Editing a minibinder against a Pseudomonadota RNA methyltransferase

The target is a Pseudomonadota protein annotated as an RNA methyltransferase, and the sequence used here may be just one domain of it.

Target sequence: MCLGIPMQVVEVDGAFAWCEGRGRRERLNILWLGETSPGDWVYAVLGQAREKLTEQRVAEINLALDGLAAALQGETNLDAYFPDLTPPR

The site combines a largely nonpolar helical face with neighbouring strands and loops, and includes several charged side chains. A 70-residue minibinder meets it mainly through its own second and third helices.

Starting binder sequence: MSERLRRVLRGLSPIAQRDFAEIFRWHMDSLRDVGASEEELEEFDRQFADMLERLVDAFRAGFNGEAAHQ

Predicted complex (target, then binder):
């Protein structure tokens, strides 16, 4: 299963944009977005940019995806990925 | 969103629950926009729930492991 990811717009070219994120480079359909410029962050899935993201939301989504990847790799200390569950004691 | 997936999401932190719920919604919207059938949508829901259930289980195994040493 391939989940969508945050990606940053590098170049806009008509109805699509070249984007980069999480080690990938993809051409995305940007028809679902309003104005789109290099430097914008978007959520990319199935070749489509679904929504513009703030930098804060990019960080949150990437942390969640990193936590999922860590869990699938067998890590048992996931506190860094779920900061609202960090043990206070 | 199926009831199963909703239950699995509640096993995560509130922040993670919101993030993965949005990831799910974005993926489902994109599937619908490319013409996915109801069966394909249900299959993604099931696969997403399966994957997140592994996350919940891994988190709980780590947490329970610490508690079990008490």
């Amino acid at each position: 299963m391939c989940l969508g990811i945050p990606m940053q717009v590098v170049e806009v070219d008509g109805a699509f944009a070249w984007c980069e994120g999480r080690g990938r480079r993809e051409r995305l359909n940007i028809l679902w977005l309003g104005e789109t410029s290099p430097g914008d962050w978007v959520y990319a899935v199935l070749g489509q940019a679904r929504e513009k993201l703030t930098e804060q939301r990019v960080a949150e989504i990437n942390l969640a995806l990193d936590g999922l990847a860590a869990a699938l790799q067998g890590e048992t200390n996931l506190d860094a990925y779920f900061p609202d569950l960090t043990p206070p004691r | 969103m199926s009831e199963r997936l909703r239950r699995v999401l509640r096993g995560l932190s509130p922040i993670a629950q919101r993030d993965f719920a949005e990831i799910f919604r974005w993926h489902m919207d994109s599937l619908r926009d490319v013409g996915a059938s109801e069966e394909e949508l249900e299959e993604f829901d099931r696969q997403f729930a399966d994957m997140l259930e592994r996350l919940v289980d891994a988190f709980r195994a780590g947490f329970n492991g610490e508690a079990a040493h008490q």

All structures and binding effects described here come from computational prediction, not from laboratory measurement. Each design is made from, and compared with, the template, meaning the best design so far. Edits always refer to binder residues.

Design 1. Q: What do Phe20→Val and Trp26→Tyr do to the starting template? A: Computed binding goes down sharply. In the template's second helix, Phe20 rests on target Ala64 and Leu68, while Trp26 lies against target Tyr43, Arg50, Glu51, Leu53 and Ile61 and hydrogen-bonds to Glu51. The variant cannot be placed reliably on the target. Both edits shrink an aromatic side chain, so lost packing is a likely cause, though their effects cannot be separated.

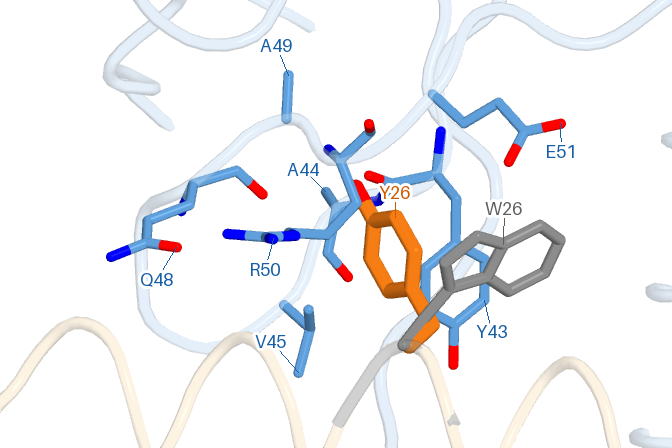
Trp26→Tyr is overlaid on the template's pose near target Tyr43, Arg50 and Glu51, with the old side chain gray, the new one orange and target residues blue. The close-ups each come from a single predicted structure, whose polar contacts are dashed; a bond that most other predictions lack is treated as absent in the text.

Design 2. Q: How does Ile15→Gln fare with Ala58→Met? A: This is a far poorer predicted binder. Binder Ile15 touches target Asp84 and makes a backbone hydrogen bond to it, while Ala58, in the binder's third helix, sits against target Ala71. With no dependable model of the new complex, the contacts do not reveal which edit is responsible.

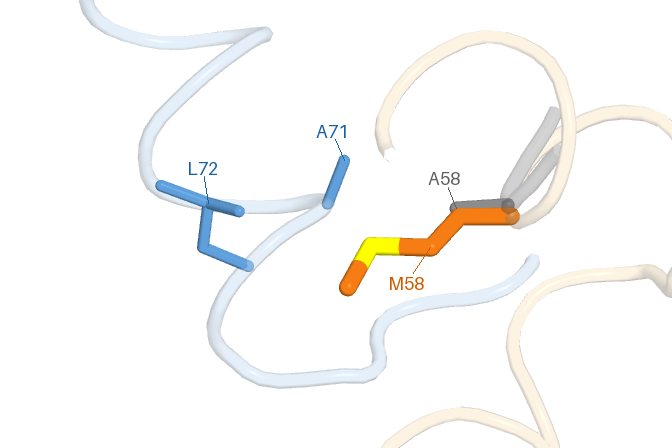
Ala58→Met is overlaid on the template's pose beside target Ala71 and Leu72.

Design 3. Q: What about Ala58→Tyr alone? A: The design is predicted to bind much more weakly. Alanine offers target Ala71 only a methyl group. The variant's placement is uncertain, but a broad, rigid ring may be hard to accommodate against this end of the target helix.

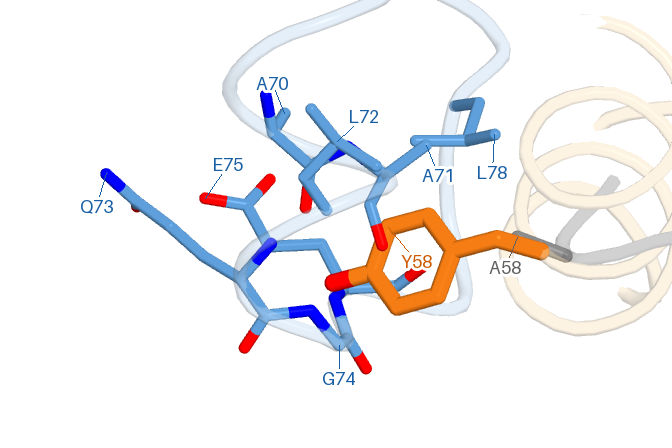
Ala58→Tyr is overlaid on the template's pose near target Ala71, Leu72, Glu75 and Leu78.

Design 4. Q: What follows from Ala16→Ile? A: Computed binding falls a long way. Binder Ala16 lies against the ring of target Phe82, and no trustworthy arrangement emerges with isoleucine. Although it is more hydrophobic, isoleucine branches close to the backbone and probably needs more room than this spot provides.

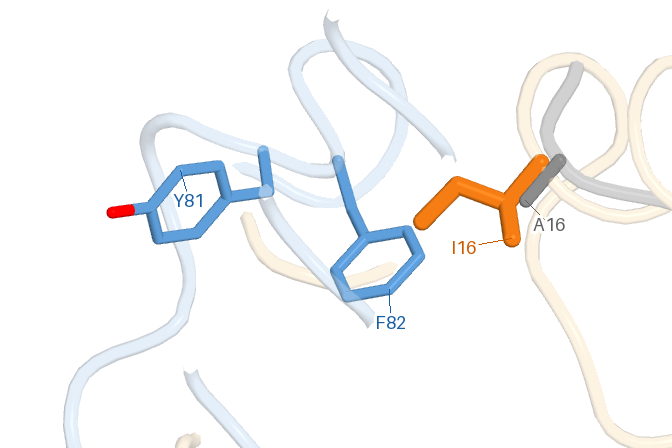
Ala16→Ile is overlaid on the template's pose beside target Tyr81 and Phe82.

Design 5. Q: How do Ser13→Glu and Met51→Trp affect the design? A: They make it a much poorer predicted binder. Ser13, in a binder loop, hydrogen-bonds to target Asp84 and touches Leu85, while binder Met51 fits among target Met1, Leu3 and Leu68. The new contacts cannot be established. Glutamate could repel Asp84, and tryptophan could crowd a space that suits flexible methionine.

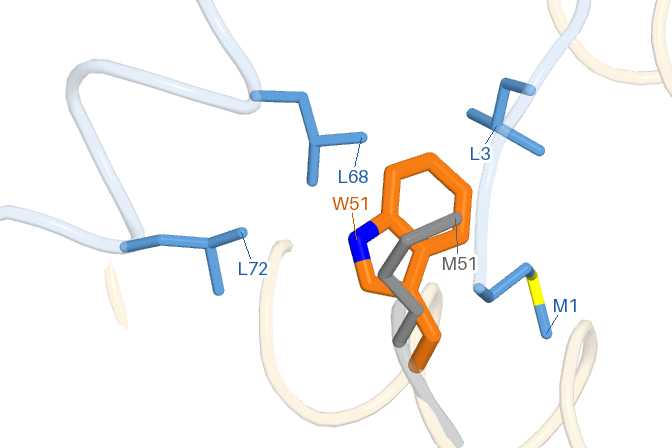
Met51→Trp is overlaid on the template's pose among target Met1, Leu3, Leu68 and Leu72.

Design 6. Q: What happens with Ile23→Arg and Phe48→Leu? A: Predicted binding is far weaker. In the template, Ile23 meets target Tyr43 and Phe48 meets target Leu3, but the variant has no well-defined position. Putting a charge into a nonpolar contact may be costly, as may shortening the reach toward Leu3. Neither edit is tested alone.

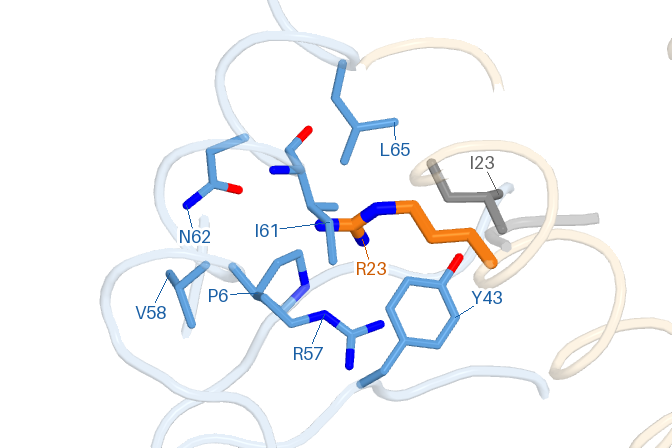
Ile23→Arg is overlaid on the template's pose near target Tyr43, Ile61 and Leu65.

Design 7. Q: Where does pairing Trp26→Ile with Ser30→Arg lead? A: Computed binding drops steeply. Binder Ser30, a helical turn from Trp26, touches target Leu46 and hydrogen-bonds to target Gln48 and Arg50. The prediction settles on no convincing complex. Isoleucine presumably covers less of the target strands than tryptophan, while arginine brings bulk and positive charge close to Arg50.

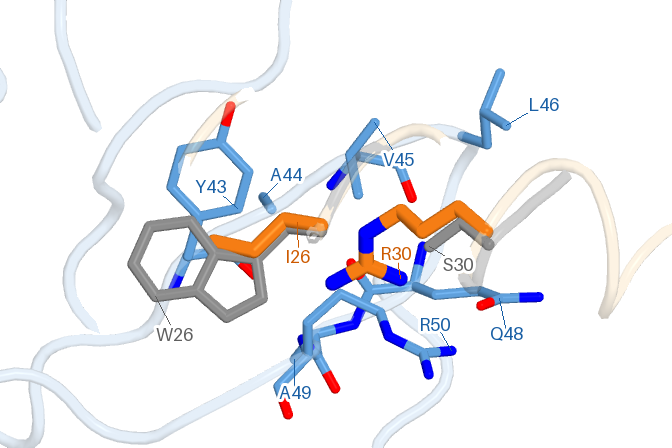
Trp26→Ile and Ser30→Arg are overlaid on the template's pose near target Tyr43, Leu46, Gln48 and Arg50.

Design 8. Q: What is the effect of Phe44→Leu with Phe59→Leu? A: The result is a far poorer predicted binder. Along the binder's third helix, Phe44 contacts target Met1 and Leu3, and Phe59 contacts target Leu78, Phe82 and Leu85. Where the leucines would sit is unclear. They remain hydrophobic, which suggests that ring size or shape matters at one or both positions.

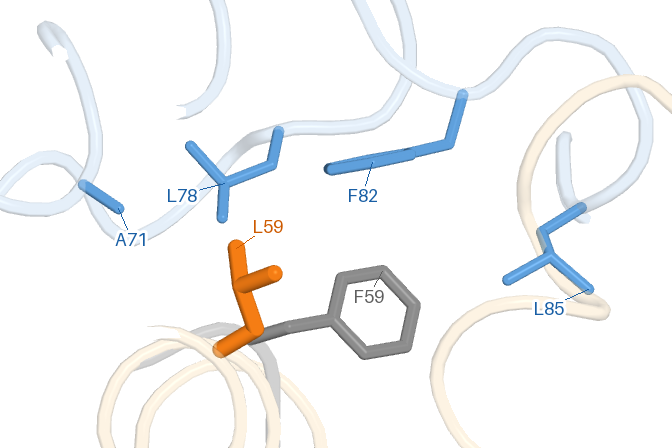
Phe59→Leu is overlaid on the template's pose among target Leu78, Phe82 and Leu85.

Design 9. Q: What does Asp19→Val do? A: The design is predicted to bind more tightly and becomes the template. Binder Asp19 holds a negative charge close to target Glu60. Valine still touches Glu60 and also reaches target Ile61 and Ala64, so the gain plausibly combines relief from repulsion with added nonpolar packing. Elsewhere, binder Ala58 now only grazes target Ala71.

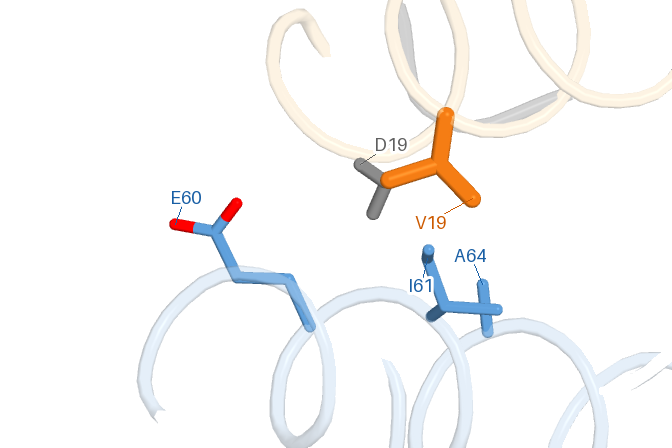
Asp19→Val is shown with target Glu60, Ile61 and Ala64.

Design 10. Q: With Val19 in place, how does Ser30→Arg fare alone? A: Computed binding goes down heavily. The template's serine touches target Leu46 and hydrogen-bonds to Gln48, whereas the arginine variant finds no reliable fit. This time the loss belongs to one edit, perhaps through crowding or repulsion from target Arg50.

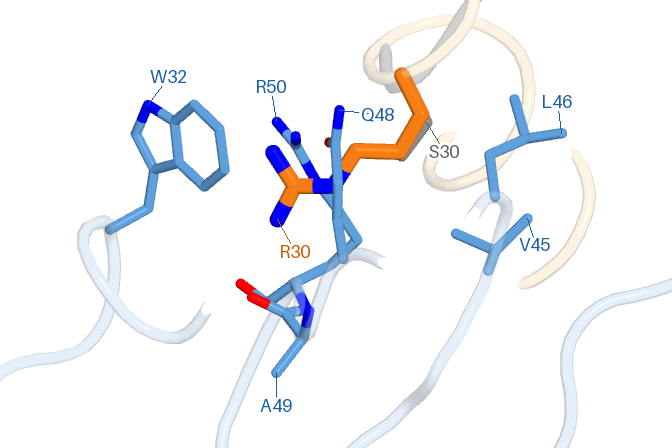
Ser30→Arg is overlaid on the template's pose near target Trp32, Leu46, Gln48 and Arg50.

Design 11. Q: What comes of Trp26→Ile with Ala58→Val? A: This design is a poorer predicted binder. Ile26 keeps contact with target Tyr43, Arg50 and Glu51 but loses Leu53, Ile61 and the hydrogen bond to Glu51. Binder Ser30 also lets go of target Leu46 and Gln48. Val58 gains packing against target Ala71, Thr76 and Leu78, and binder Phe63 shifts from target Pro87 to Leu85. The losses around position 26 seem the likelier cause, although the edits are not separated.

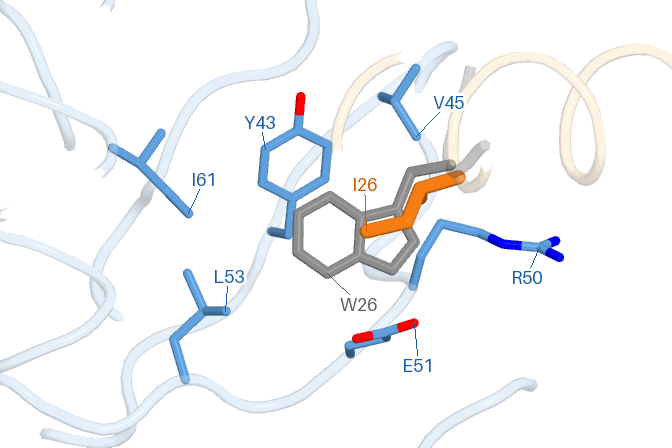
Trp26→Ile is shown with target Tyr43, Arg50, Glu51, Leu53 and Ile61.

Design 12. Q: How do Ile15→Arg and Ile23→Trp compare with the template? A: The pair is predicted to bind far more weakly. In the template, Ile15 touches target Glu60 and Asp84, and Ile23 nestles against target Tyr43 and Leu65. Tryptophan may be too large for the latter space, but the modelled complex is too uncertain to confirm this.

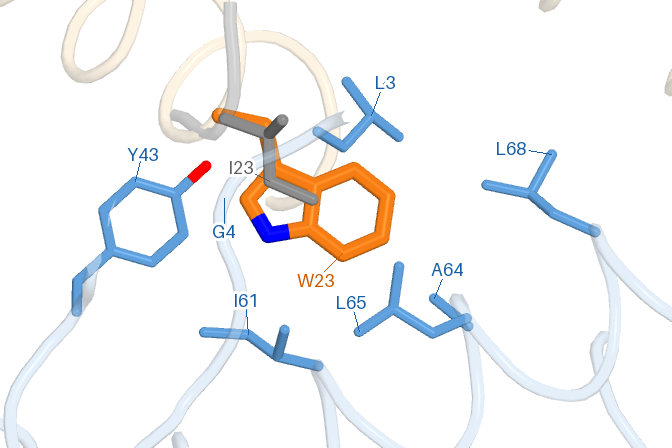
Ile23→Trp is shown with target Leu3, Tyr43, Ile61 and Leu65.

Design 13. Q: What results from Ala58→Arg? A: Computed binding is about unchanged, and the template keeps alanine. Where alanine only brushes the target, arginine lies against target Ala71 and Gly74 and hydrogen-bonds to the backbone of Ala71. Its flexible chain may find room that the tyrosine ring on the earlier template cannot, yet the added contacts bring no clear benefit.

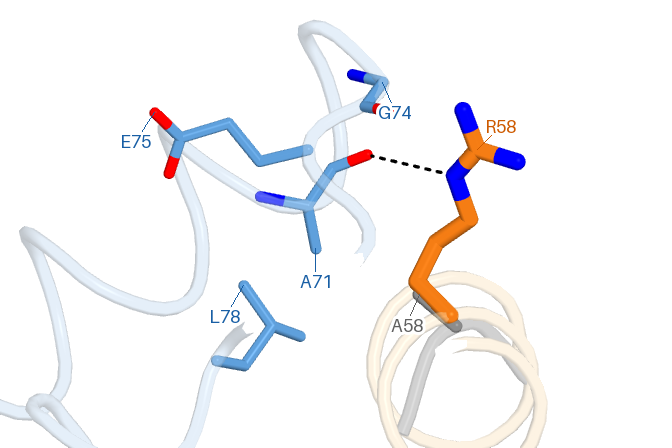
Ala58→Arg is shown with target Ala71, Gly74, Glu75 and Leu78.

Design 14. Q: What about Ser13→Tyr together with Gly62→Phe? A: Computed binding goes far down. Tyr13 still touches target Leu85 but lacks serine's hydrogen bond to Asp84. Binder Ile15 also loses its backbone hydrogen bond to Asp84, and binder Phe44 parts from target Leu3. Phe62 reaches target Thr76, Asn77 and Asp79, where glycine hardly makes contact. Disruption around Asp84 may outweigh that new packing, though either edit could contribute.

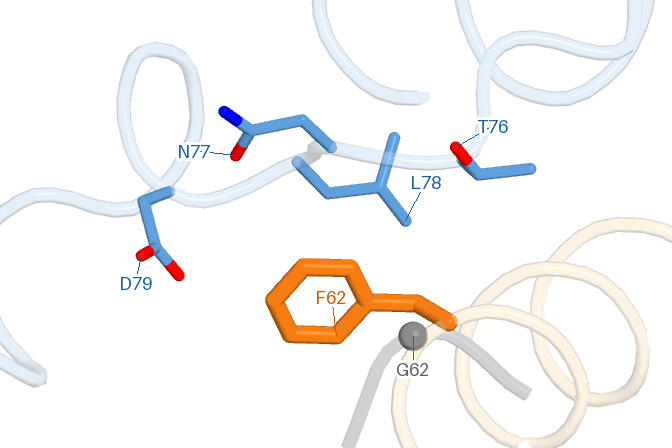
Gly62→Phe is shown with target Thr76, Asn77, Leu78 and Asp79.

Design 15. Q: How does the charge reversal Arg25→Glu play out? A: Predicted binding stays roughly level, and the edit is not carried forward. Binder Arg25 forms a salt bridge with target Glu51, whereas glutamate makes no lasting contact with the target. The bridge apparently adds little, as is common for charge pairs exposed to water.

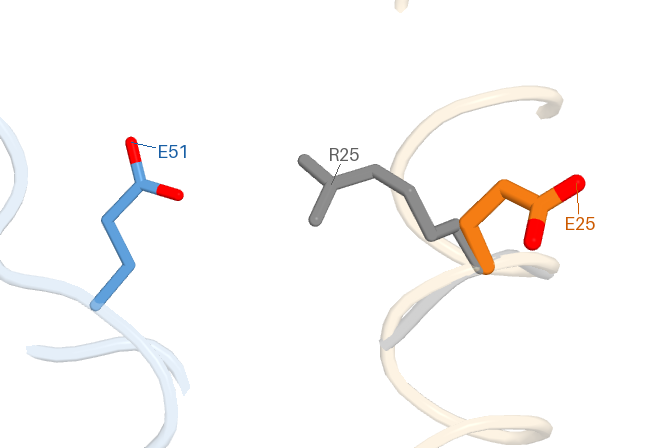
Arg25→Glu is shown with target Glu51.

Design 16. Q: What do Ile15→Arg and Ser30→Ala do together? A: They give a better predicted binder, which becomes the template. Arg15 preserves isoleucine's contacts with target Glu60 and Asp84, including the backbone hydrogen bond. Ala30 still touches target Leu46, and a backbone hydrogen bond to target Gln48 replaces the one serine makes. Binder Phe63 loses contact with target Pro87. These contacts do not readily explain the gain. Arginine may suit its acidic neighbours and alanine may steady the helix, but neither can be credited alone.

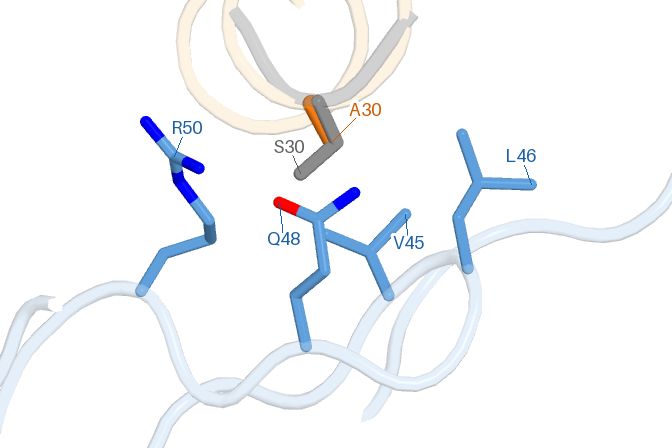
Ser30→Ala is shown with target Val45, Leu46, Gln48 and Arg50.

Design 16 is the best overall. It carries Ile15→Arg, Asp19→Val and Ser30→Ala, has a confidently modelled interface, and is predicted to bind far more tightly than the start.

Final binder sequence: MSERLRRVLRGLSPRAQRVFAEIFRWHMDALRDVGASEEELEEFDRQFADMLERLVDAFRAGFNGEAAHQ

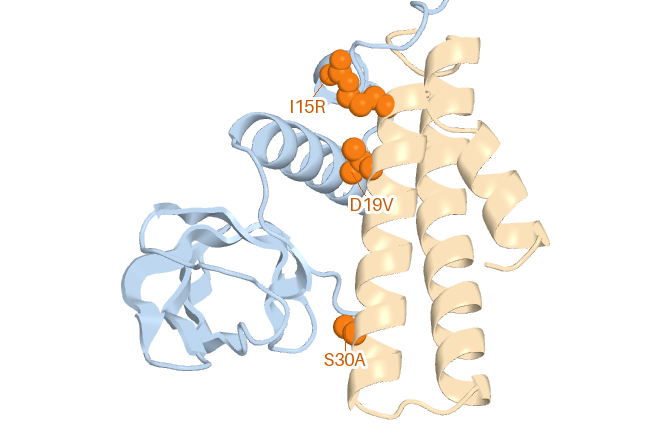
The whole final complex shows the target in pale blue and the binder in pale orange, with Ile15→Arg, Asp19→Val and Ser30→Ala as orange spheres.

For this target, the predictions favor a closely fitted hydrophobic face. On the binder's second helix, that means a compact nonpolar Val19 beside target Glu60, Phe20 and Ile23 against target Leu68 and Tyr43 respectively, and a broad Trp26 that also hydrogen-bonds to target Glu51. On the third helix, Phe44, Phe48 and Met51 cover target Met1 and Leu3, while Phe59 meets target Leu78, Phe82 and Leu85. Apart from Val19, the evidence for these residues comes from paired edits.

The predictions also favor small side chains at binder positions 16 and 30, and intact hydrogen bonds to target Asp84 from Ser13 and the backbone at position 15, where arginine does well in combination with Ala30. They disfavor an acid at 19, isoleucine at 16, arginine at 30, tyrosine at 58, and designs that shrink the aromatic contacts or put arginine or tryptophan at 23. A hydrogen bond gained at 58 or a salt bridge lost at 25 makes little difference to computed binding.